Mutating a minibinder against a PRC-barrel domain protein

The target is a PRC-barrel domain protein from Cesiribacter andamanensis.

Target sequence: MENQWSFLKDLKSTTIHLKDGASGGTLDDIVVDLNTGRLAFYTLKSKGFLGEGIDRAALPPNVLRSQRGDVRIMADTDRLRAAPGTADGWPQQYDSQFVDTLYRHYGYSPDHP

Starting binder sequence: GPRTFFRIYRDLLDSDPTTLDELHDVLSTIIDEIVASSGKSRKEVIDIFKNVIKEVFEAFGDDDDDDFEAFMEILDELS

Predicted complex (target, then binder):
């Protein structure tokens, strides 16, 4: 079965954990900034910890800690709930101002190393 | 102005490729759409995909993942 490819299937089933180890949800999307050529942020499909009617959050890559596919959000749930895109609604289009605000919320520089 | 942010994983998930041939066709379609809507060259778009997918596999994949190498080979073929 050398023509088989399973990475997306494995991603669909991969749990992204909250800081305390509980299930936080799964990967929803990968958003790319074409001007910089870099991954801008992931979006999370949450397990209902974000508040009433909210099931998505934007996550800078820096907020995830991973080891061999064991992926954990290193911000607590209060910070996730207050984040841009979560607390103040999902943007219709992403732009550099949203990304800057998102990164600053988590204490990260919008510029990559 | 040209689109500067792209959502690439949703299109892959919705297509649900399970073979390398299917992955090739899905990636070709997505790359064509980005080229058409962004004003970037095909080479620029493919280079961006390589960088982003490398980062994704580092975060979510295994160290010895043959799927990563297969993905990179497809991107080279699409260049």
């Amino acid at each position: 079965m050398e023509n088989q490819w399973s990475f997306l299937k494995d991603l669909k089933s991969t749990t992204i954990h909250l800081k305390d180890g509980a299930s936080g949800g799964t990967l929803d999307d990968i958003v790319v900034d074409l001007n910089t050529g870099r991954l801008a942020f992931y979006t999370l499909k949450s397990k209902g910890f974000l508040g009433e009617g909210i099931d998505r959050a934007a996550l800078p890559p820096n907020v995830l800690r991973s080891q061999r596919g064991d992926v954990r959000i290193m911000a607590d749930t209060d910070r996730l709930r207050a984040a841009p895109g979560t607390a103040d609604g999902w943007p219709q289009q992403y732009d550099s101002q949203f990304v800057d605000t998102l990164y600053r919320h988590y204490g990260y520089s919008p510029d990559h190393p | 102005g040209p689109r500067t942010f792209f959502r690439i994983y949703r299109d892959l998930l919705d297509s649900d490729p399970t073979t390398l041939d299917e992955l090739h066709d899905v990636l070709s379609t997505i790359i064509d759409e980005i080229v058409a809507s962004s004003g970037k060259s095909r080479k620029e778009v493919i280079d961006i995909f390589k960088n982003v997918i490398k980062e994704v596999f580092e975060a979510f994949g295994d160290d010895d993942d043959d799927d990563f190498e297969a993905f990179m080979e497809i991107l080279d073929e699409l260049s």

All structures and binding effects here are computational predictions, not experimental measurements.

Does Asp67Leu improve predicted binding to the target? In the binder's fourth helix, Asp67 hydrogen-bonds with target Trp5, Ser6 and Phe7.

Result: No, it makes predicted binding worse than the starting design's. Leucine still touches target Trp5 and Phe7, but the hydrogen bonds disappear. This stretch of exposed target backbone probably needs a polar partner.

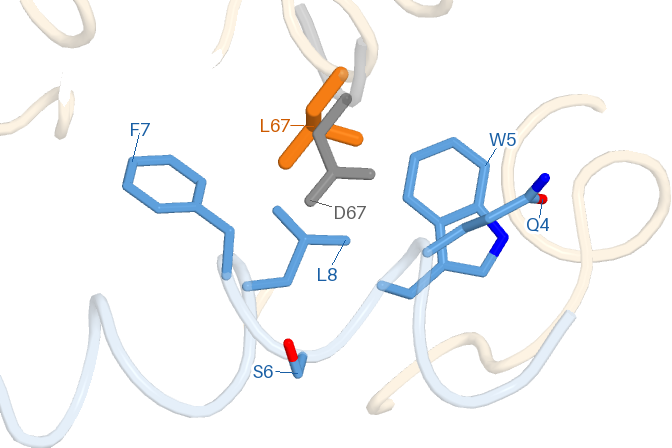
Asp67Leu near target Trp5, Ser6 and Phe7, with the old side chain gray, the new one orange and target residues blue. The close-ups each come from a single predicted structure, whose polar contacts are dashed; the description keeps to bonds found in a majority of the models.

Is Phe60Ala an upgrade? Phe60, in the binder's third helix, nestles among target Leu11, Ile16, Leu27, Tyr42 and Val71.

Result: No, a large predicted downgrade. Alanine leaves those residues behind and only grazes target Ser66. A methyl group is probably too small to fill this hydrophobic pocket.

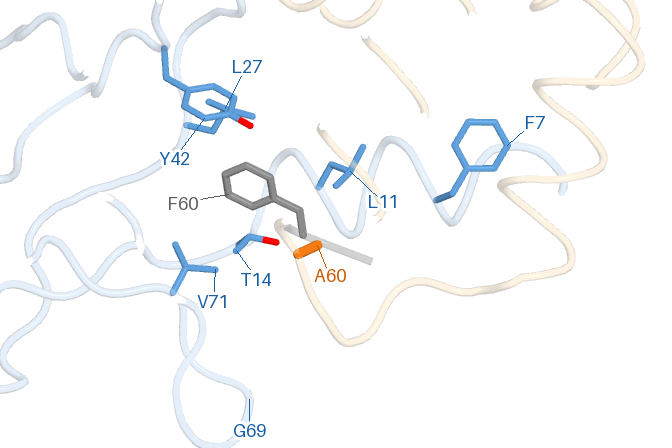
Phe60Ala with target Leu11, Leu27, Tyr42 and Val71.

Is the Val52Tyr/Ala70Val mutant predicted to bind more strongly than the baseline, the best design so far? Binder Val52, in the third helix, rests against target Val32 and Leu39, while binder Ala70, in the fourth, brushes target Trp5.

Result: No, it is predicted to be much weaker. Tyrosine also reaches target Ile30, valine makes no lasting contact, and binder Thr18 loses its backbone hydrogen bond with target Trp5. The bulky ring may crowd the interface, though either mutation could be responsible.

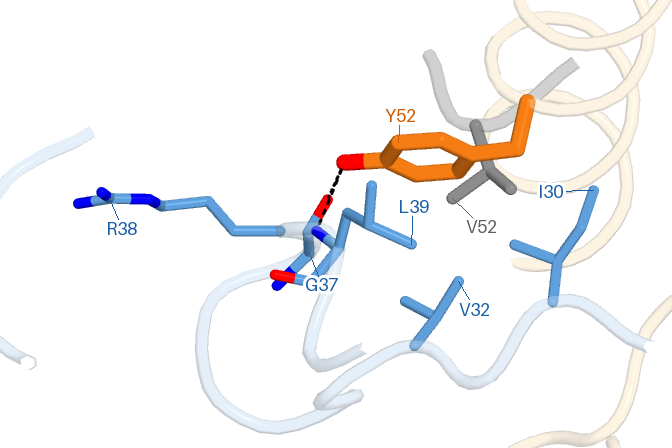
Val52Tyr with target Ile30, Val32 and Leu39.

Does Thr18Gly with Ala59Thr improve predicted binding? Both original binder residues hydrogen-bond through their backbones, Thr18 from a loop to target Trp5 and Ala59 from the third helix to target Ser66.

Result: Yes, and both mutations join the baseline. Those bonds survive, binder Thr59 now touches target Leu64, and binder Val56 reaches target Tyr42. Threonine's extra bulk plausibly fills space that alanine leaves open, but its effect cannot be separated from glycine's.

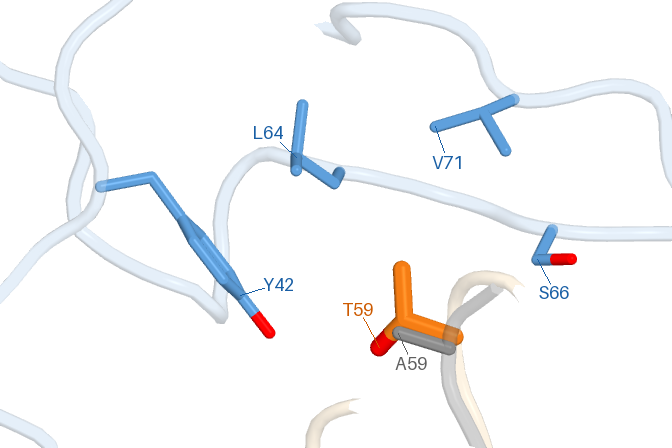
Ala59Thr with target Tyr42, Leu64, Ser66 and Val71.

Is Val52Pro an upgrade? The binder's valine sits within the third helix, facing target Val32 and Leu39.

Result: No, a predicted downgrade. Proline keeps those partners and adds target Gly37, but binder Thr4, Phe5 and Ile8 lose some packing. Lacking a backbone NH, proline may distort the helix and disturb the fit elsewhere.

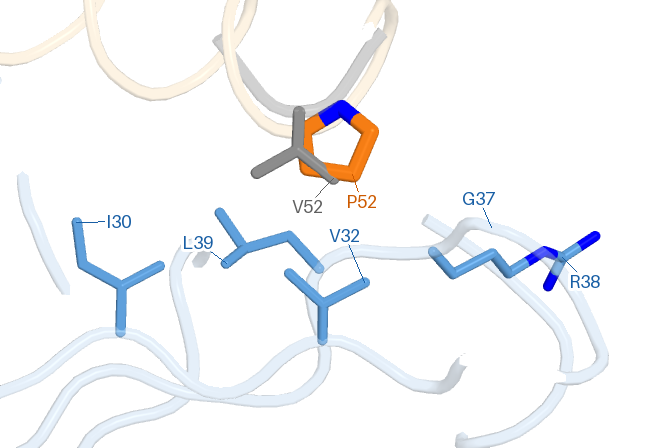
Val52Pro with target Val32, Gly37 and Leu39.

Is the Ile8Leu/Asp21Trp mutant predicted to bind more strongly than the baseline? Binder Ile8, in a loop, touches target Ile30 and Val32, while binder Asp21, in the second helix, hydrogen-bonds to target Asn3.

Result: No, it comes out about equivalent, so the baseline stays. The similarly sized leucine preserves isoleucine's contacts. Tryptophan lets go of target Asn3, which suggests that this attachment is dispensable.

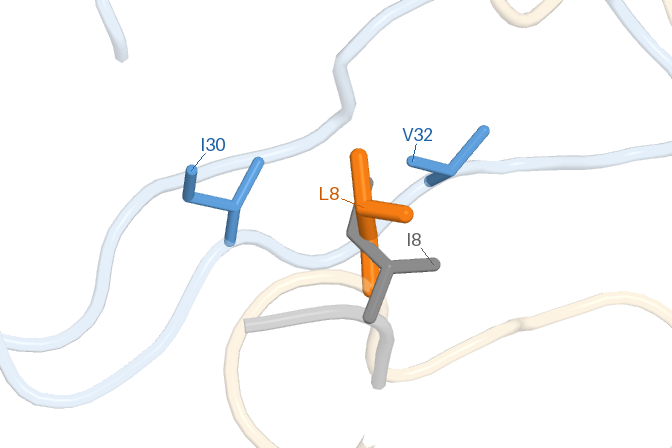
Ile8Leu with target Ile30 and Val32.

Does Ile48Thr improve predicted binding? Ile48, in the binder's third helix, leans on target Leu34 and Gly37.

Result: Yes, and it is carried forward. Threonine keeps those contacts and adds target Val32. New hydrogen bonds link binder Lys40 to target Asn35 and binder Asn51 to the backbone of target Gly37. The smaller side chain may let this region settle closer.

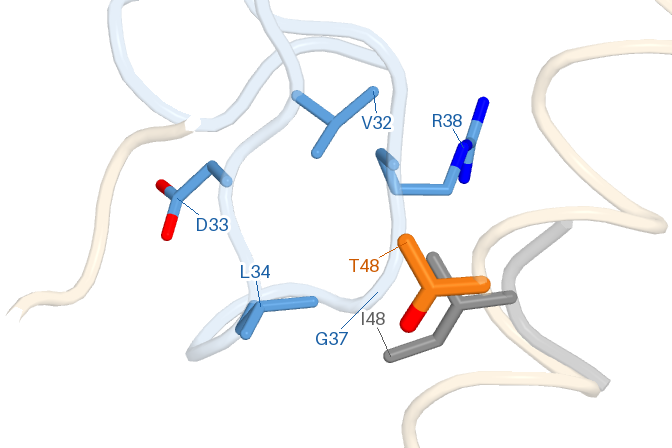
Ile48Thr with target Val32, Leu34 and Gly37.

Is Glu55Asn with Phe57Asn an upgrade? From the binder's third helix, Glu55 touches target Leu39 and Pro61, and Phe57 meets target Phe7.

Result: No, more of a predicted sidegrade, and neither is kept. Both asparagines only skim the target. New contacts elsewhere, including a salt bridge from binder Asp16 to target Lys9, may offset the lost packing.

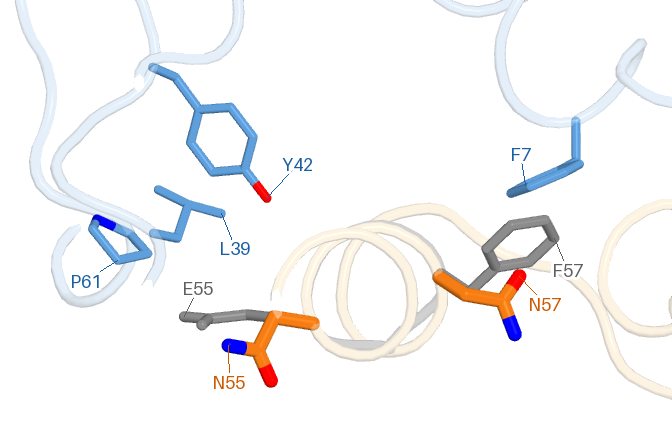
Glu55Asn and Phe57Asn with target Phe7, Leu39, Tyr42 and Pro61.

Is the Thr4Lys mutant predicted to be a stronger binder? Just before the binder's strand, Thr4 shares a backbone hydrogen bond with target Leu34 and touches target Asn35.

Result: No, it is modelled as weaker. The backbone bond remains, but the contact with target Asn35 goes. Compact, branched threonine may suit this position better than long, flexible lysine.

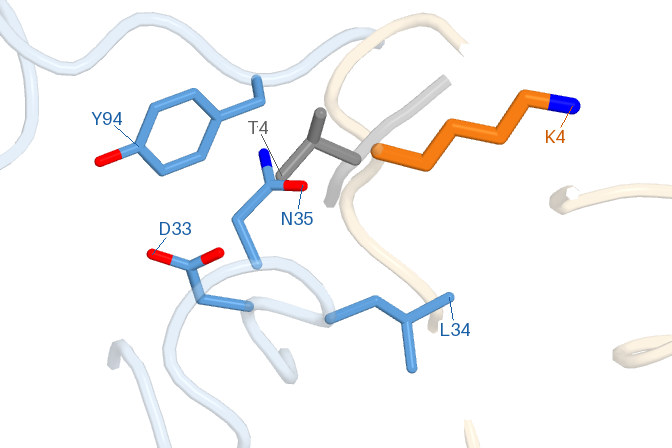
Thr4Lys with target Asp33, Leu34 and Asn35.

Does Asp14Ala improve predicted binding? Asp14, in the binder's first helix, has no consistent contact with the target.

Result: No, it's roughly neutral and is not adopted. Alanine makes no lasting contact either, which probably explains the tolerance. Binder Arg10 gains a salt bridge with target Asp29 but also approaches the like-charged target Arg56.

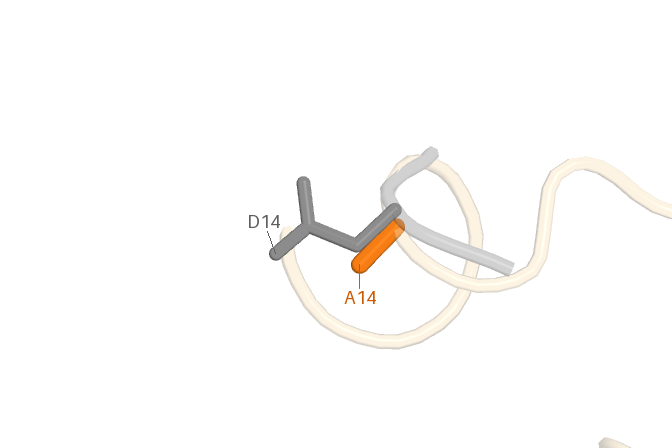
Asp14Ala, with no target residue near enough to draw.

Is Arg10Lys with Asn51Leu an upgrade? Binder Arg10, in the first helix, forms a salt bridge with target Asp28 and hydrogen-bonds to it and to target Asp29. Binder Asn51, in the third, bonds to the backbone of target Gly37.

Result: No, a predicted sidegrade that leaves the baseline unchanged. Lysine holds target Asp29 but releases Asp28, and leucine cannot replace asparagine's hydrogen bond. These polar links may contribute little overall, perhaps because water competes for them.

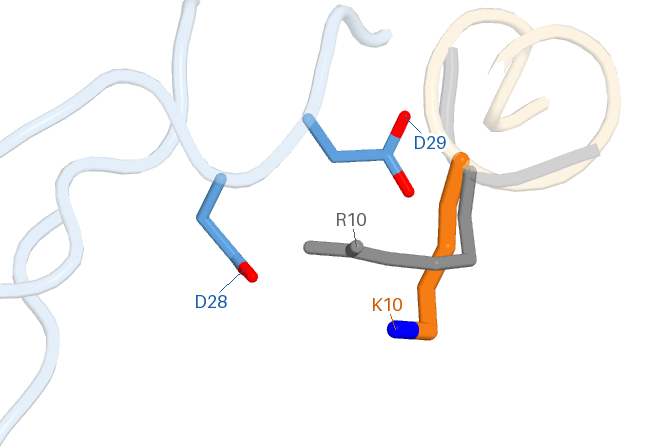
Arg10Lys with target Asp28 and Asp29.

Is the Tyr9Ser mutant predicted to bind more strongly than the baseline? Tyr9, in the binder's first helix, lies against target Leu11 and the stretch from Leu27 to Ile30, with its backbone hydrogen-bonded to target Asp29.

Result: No, it is predicted to be weaker. Serine keeps the backbone bond and adds a side-chain bond to target Asp29, but loses the other partners. That polar gain apparently cannot replace the ring's broad packing.

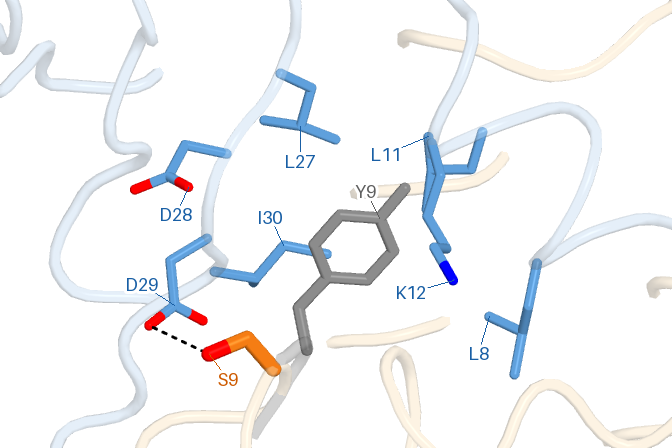
Tyr9Ser with target Leu11, Leu27, Asp29 and Ile30.

Does Thr59Pro with Phe60Leu improve predicted binding? In the binder's third helix, Thr59 contacts target Leu64 and Ser66, while Phe60 fills the pocket around target Leu27 and Tyr42.

Result: No, it makes predicted binding far worse. Neither new residue stays in contact, and the binder shifts on the target. Proline may disrupt the helix and leucine may underfill the pocket, but this mutant cannot distinguish the two effects.

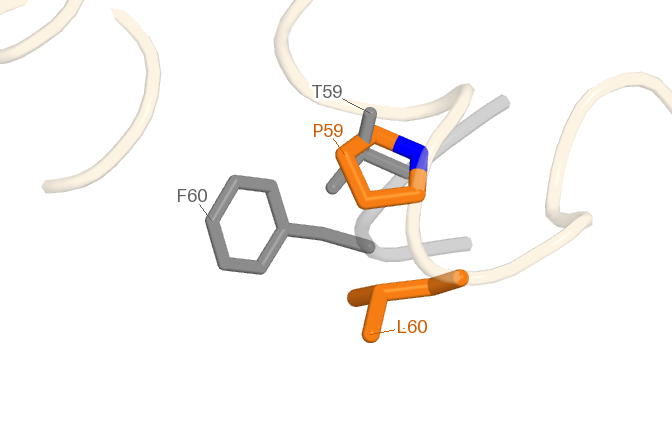
Thr59Pro and Phe60Leu, with the old binder overlaid on the new pose and no target residue near enough to draw.

Is Phe6Tyr with Gly18Glu an upgrade? Phe6, in the binder's strand, pairs its backbone with target Val32 and rests on target Leu34. The binder's loop residue Gly18 now only brushes target Trp5.

Result: No, a predicted sidegrade, so neither is retained. Tyrosine reproduces phenylalanine's contacts, probably because it preserves the aromatic ring. Glutamate stays at the fringe, near target Gln4 and Trp5.

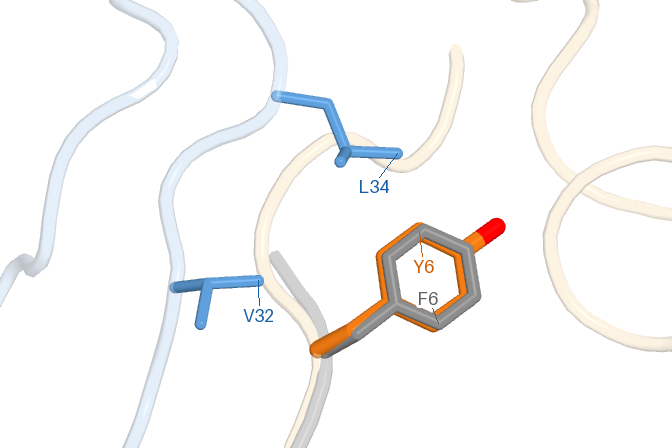
Phe6Tyr with target Val32 and Leu34.

Is the Tyr9Val mutant predicted to be a stronger binder? The binder's first-helix tyrosine spans target Leu11, Leu27, Asp28, Asp29 and Ile30.

Result: No, it is computed to be far weaker. Valine touches only target Ile30 and loses the backbone bond to target Asp29. Like serine, it lacks the ring's reach. It also cannot offer serine's side-chain hydrogen bond, which may explain the larger penalty.

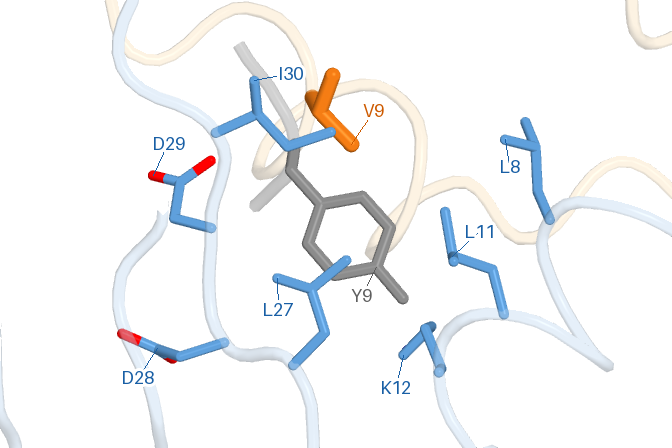
Tyr9Val with target Leu11, Leu27, Asp29 and Ile30.

Does Phe5Trp improve predicted binding? Phe5 projects from the binder's strand among target Val31, Asp33, Ala40, Tyr94, Asp95, Ser96 and Val99.

Result: No, predicted binding gets worse. Tryptophan trades target Ala40 and Ser96 for Phe41, Pro91 and Gln93, and binder Arg7 loses touch with target Tyr94. The larger ring seems to sit differently in a pocket better sized for phenylalanine.

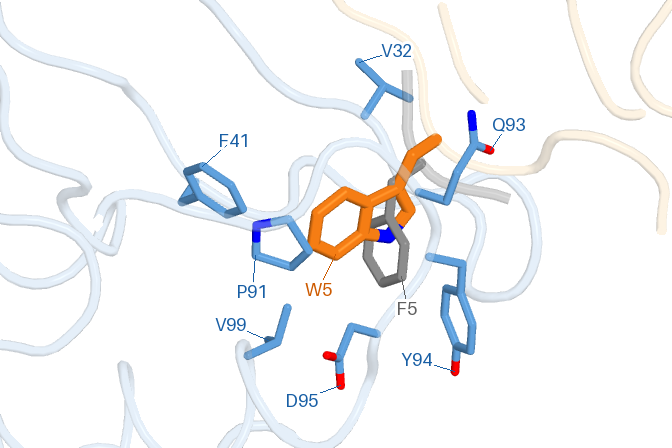
Phe5Trp with target Phe41, Pro91, Gln93 and Tyr94.

Is Phe6Met an upgrade? This binder strand residue lays its ring on target Leu34 and bonds through its backbone to target Val32.

Result: No, a predicted downgrade. Methionine keeps the same partners, so its own contacts don't explain the drop. Binder Thr48 does lose target Val32 and Leu34, hinting that a rigid ring supports the neighbouring packing.

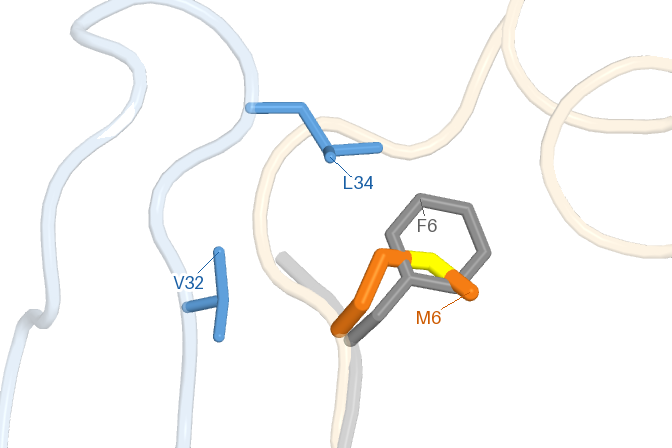
Phe6Met with target Val32 and Leu34.

Is the Phe5Trp/Phe6Tyr mutant predicted to bind more strongly than the baseline? On the binder's strand, Phe5 occupies the pocket by target Val31, Ala40 and Tyr94, and Phe6 covers target Leu34.

Result: No, it is modelled as weaker. Tyrosine keeps the old contacts, while tryptophan leaves target Asp33, Ala40, Asp95 and Ser96 for Phe41, Gln92 and Gln93. Tryptophan is the likelier cause, since it also fares worse alone.

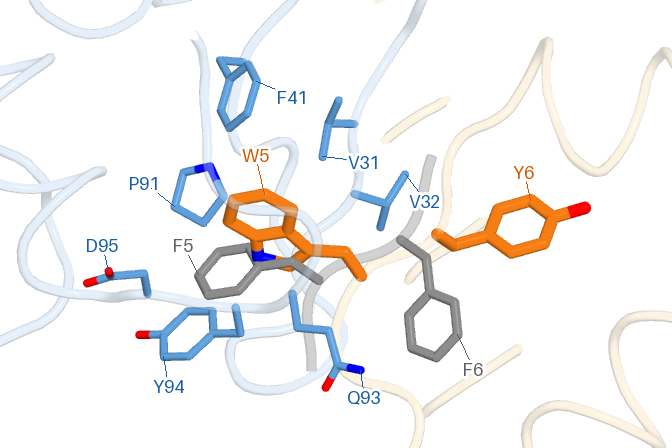
Phe5Trp and Phe6Tyr with target Val31, Val32, Phe41 and Tyr94.

Does Arg10Lys with Phe57Leu improve predicted binding? Binder Arg10 engages target Asp28 and Asp29 from the first helix, and binder Phe57 touches target Phe7 from the third.

Result: No, it's roughly neutral, and the baseline stands. Lysine keeps the salt bridge with target Asp28, though it sits near the positive target Arg56, and leucine still meets target Phe7. Preserving charge and hydrophobic character probably keeps the change small.

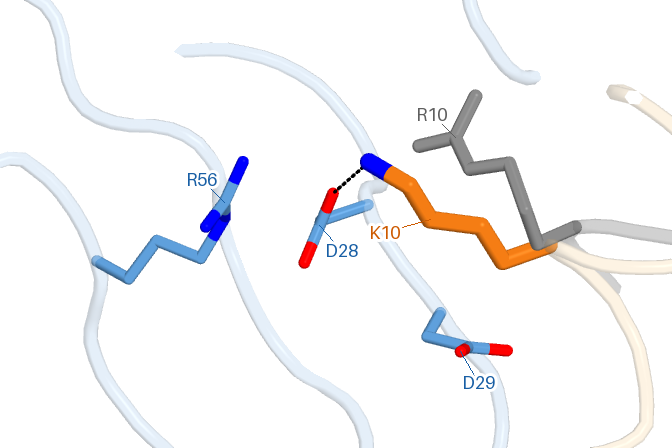
Arg10Lys with target Asp28, Asp29 and Arg56.

The best design overall carries Thr18Gly, Ile48Thr and Ala59Thr. It is predicted to bind better than the starting design, and its interface is modelled with confidence.

Final binder sequence: GPRTFFRIYRDLLDSDPGTLDELHDVLSTIIDEIVASSGKSRKEVIDTFKNVIKEVFETFGDDDDDDFEAFMEILDELS

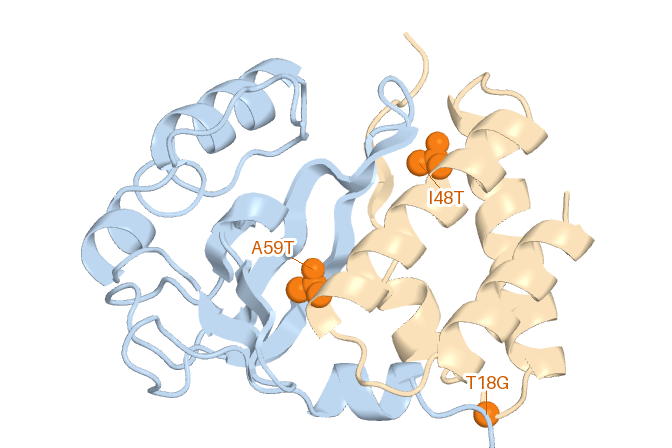
The final complex, with the target pale blue, the binder pale orange and side chains that differ from the start shown as orange spheres.

So what does this target want from a binder? The predictions favor a strand whose backbone pairs with target Ile30, Val32 and Leu34, supported by well-fitted aromatic side chains. Binder position 5 prefers phenylalanine to tryptophan in the pocket by target Val31 and Tyr94, while position 6 appears to accept phenylalanine or tyrosine. Binder Tyr9 supplies broad packing around target Leu27 and Ile30, and binder Phe60 fills the hydrophobic pocket by target Tyr42 and Val71.

Around those anchors, the predictions favor compact polar residues: binder Asp67 against the backbone of target Ser6 and Phe7, and threonine at binder positions 4, 48 and possibly 59, where the gain comes together with Thr18Gly. Binder positions 8, 10, 14, 21, 51, 55 and 57 tolerate the mutations tried, mostly in pairs. The changes to avoid in the binder are shrinking Tyr9 or Phe60, removing the ring of Phe6, making Asp67 hydrophobic, putting proline in the third helix and, probably, adding bulk at Val52.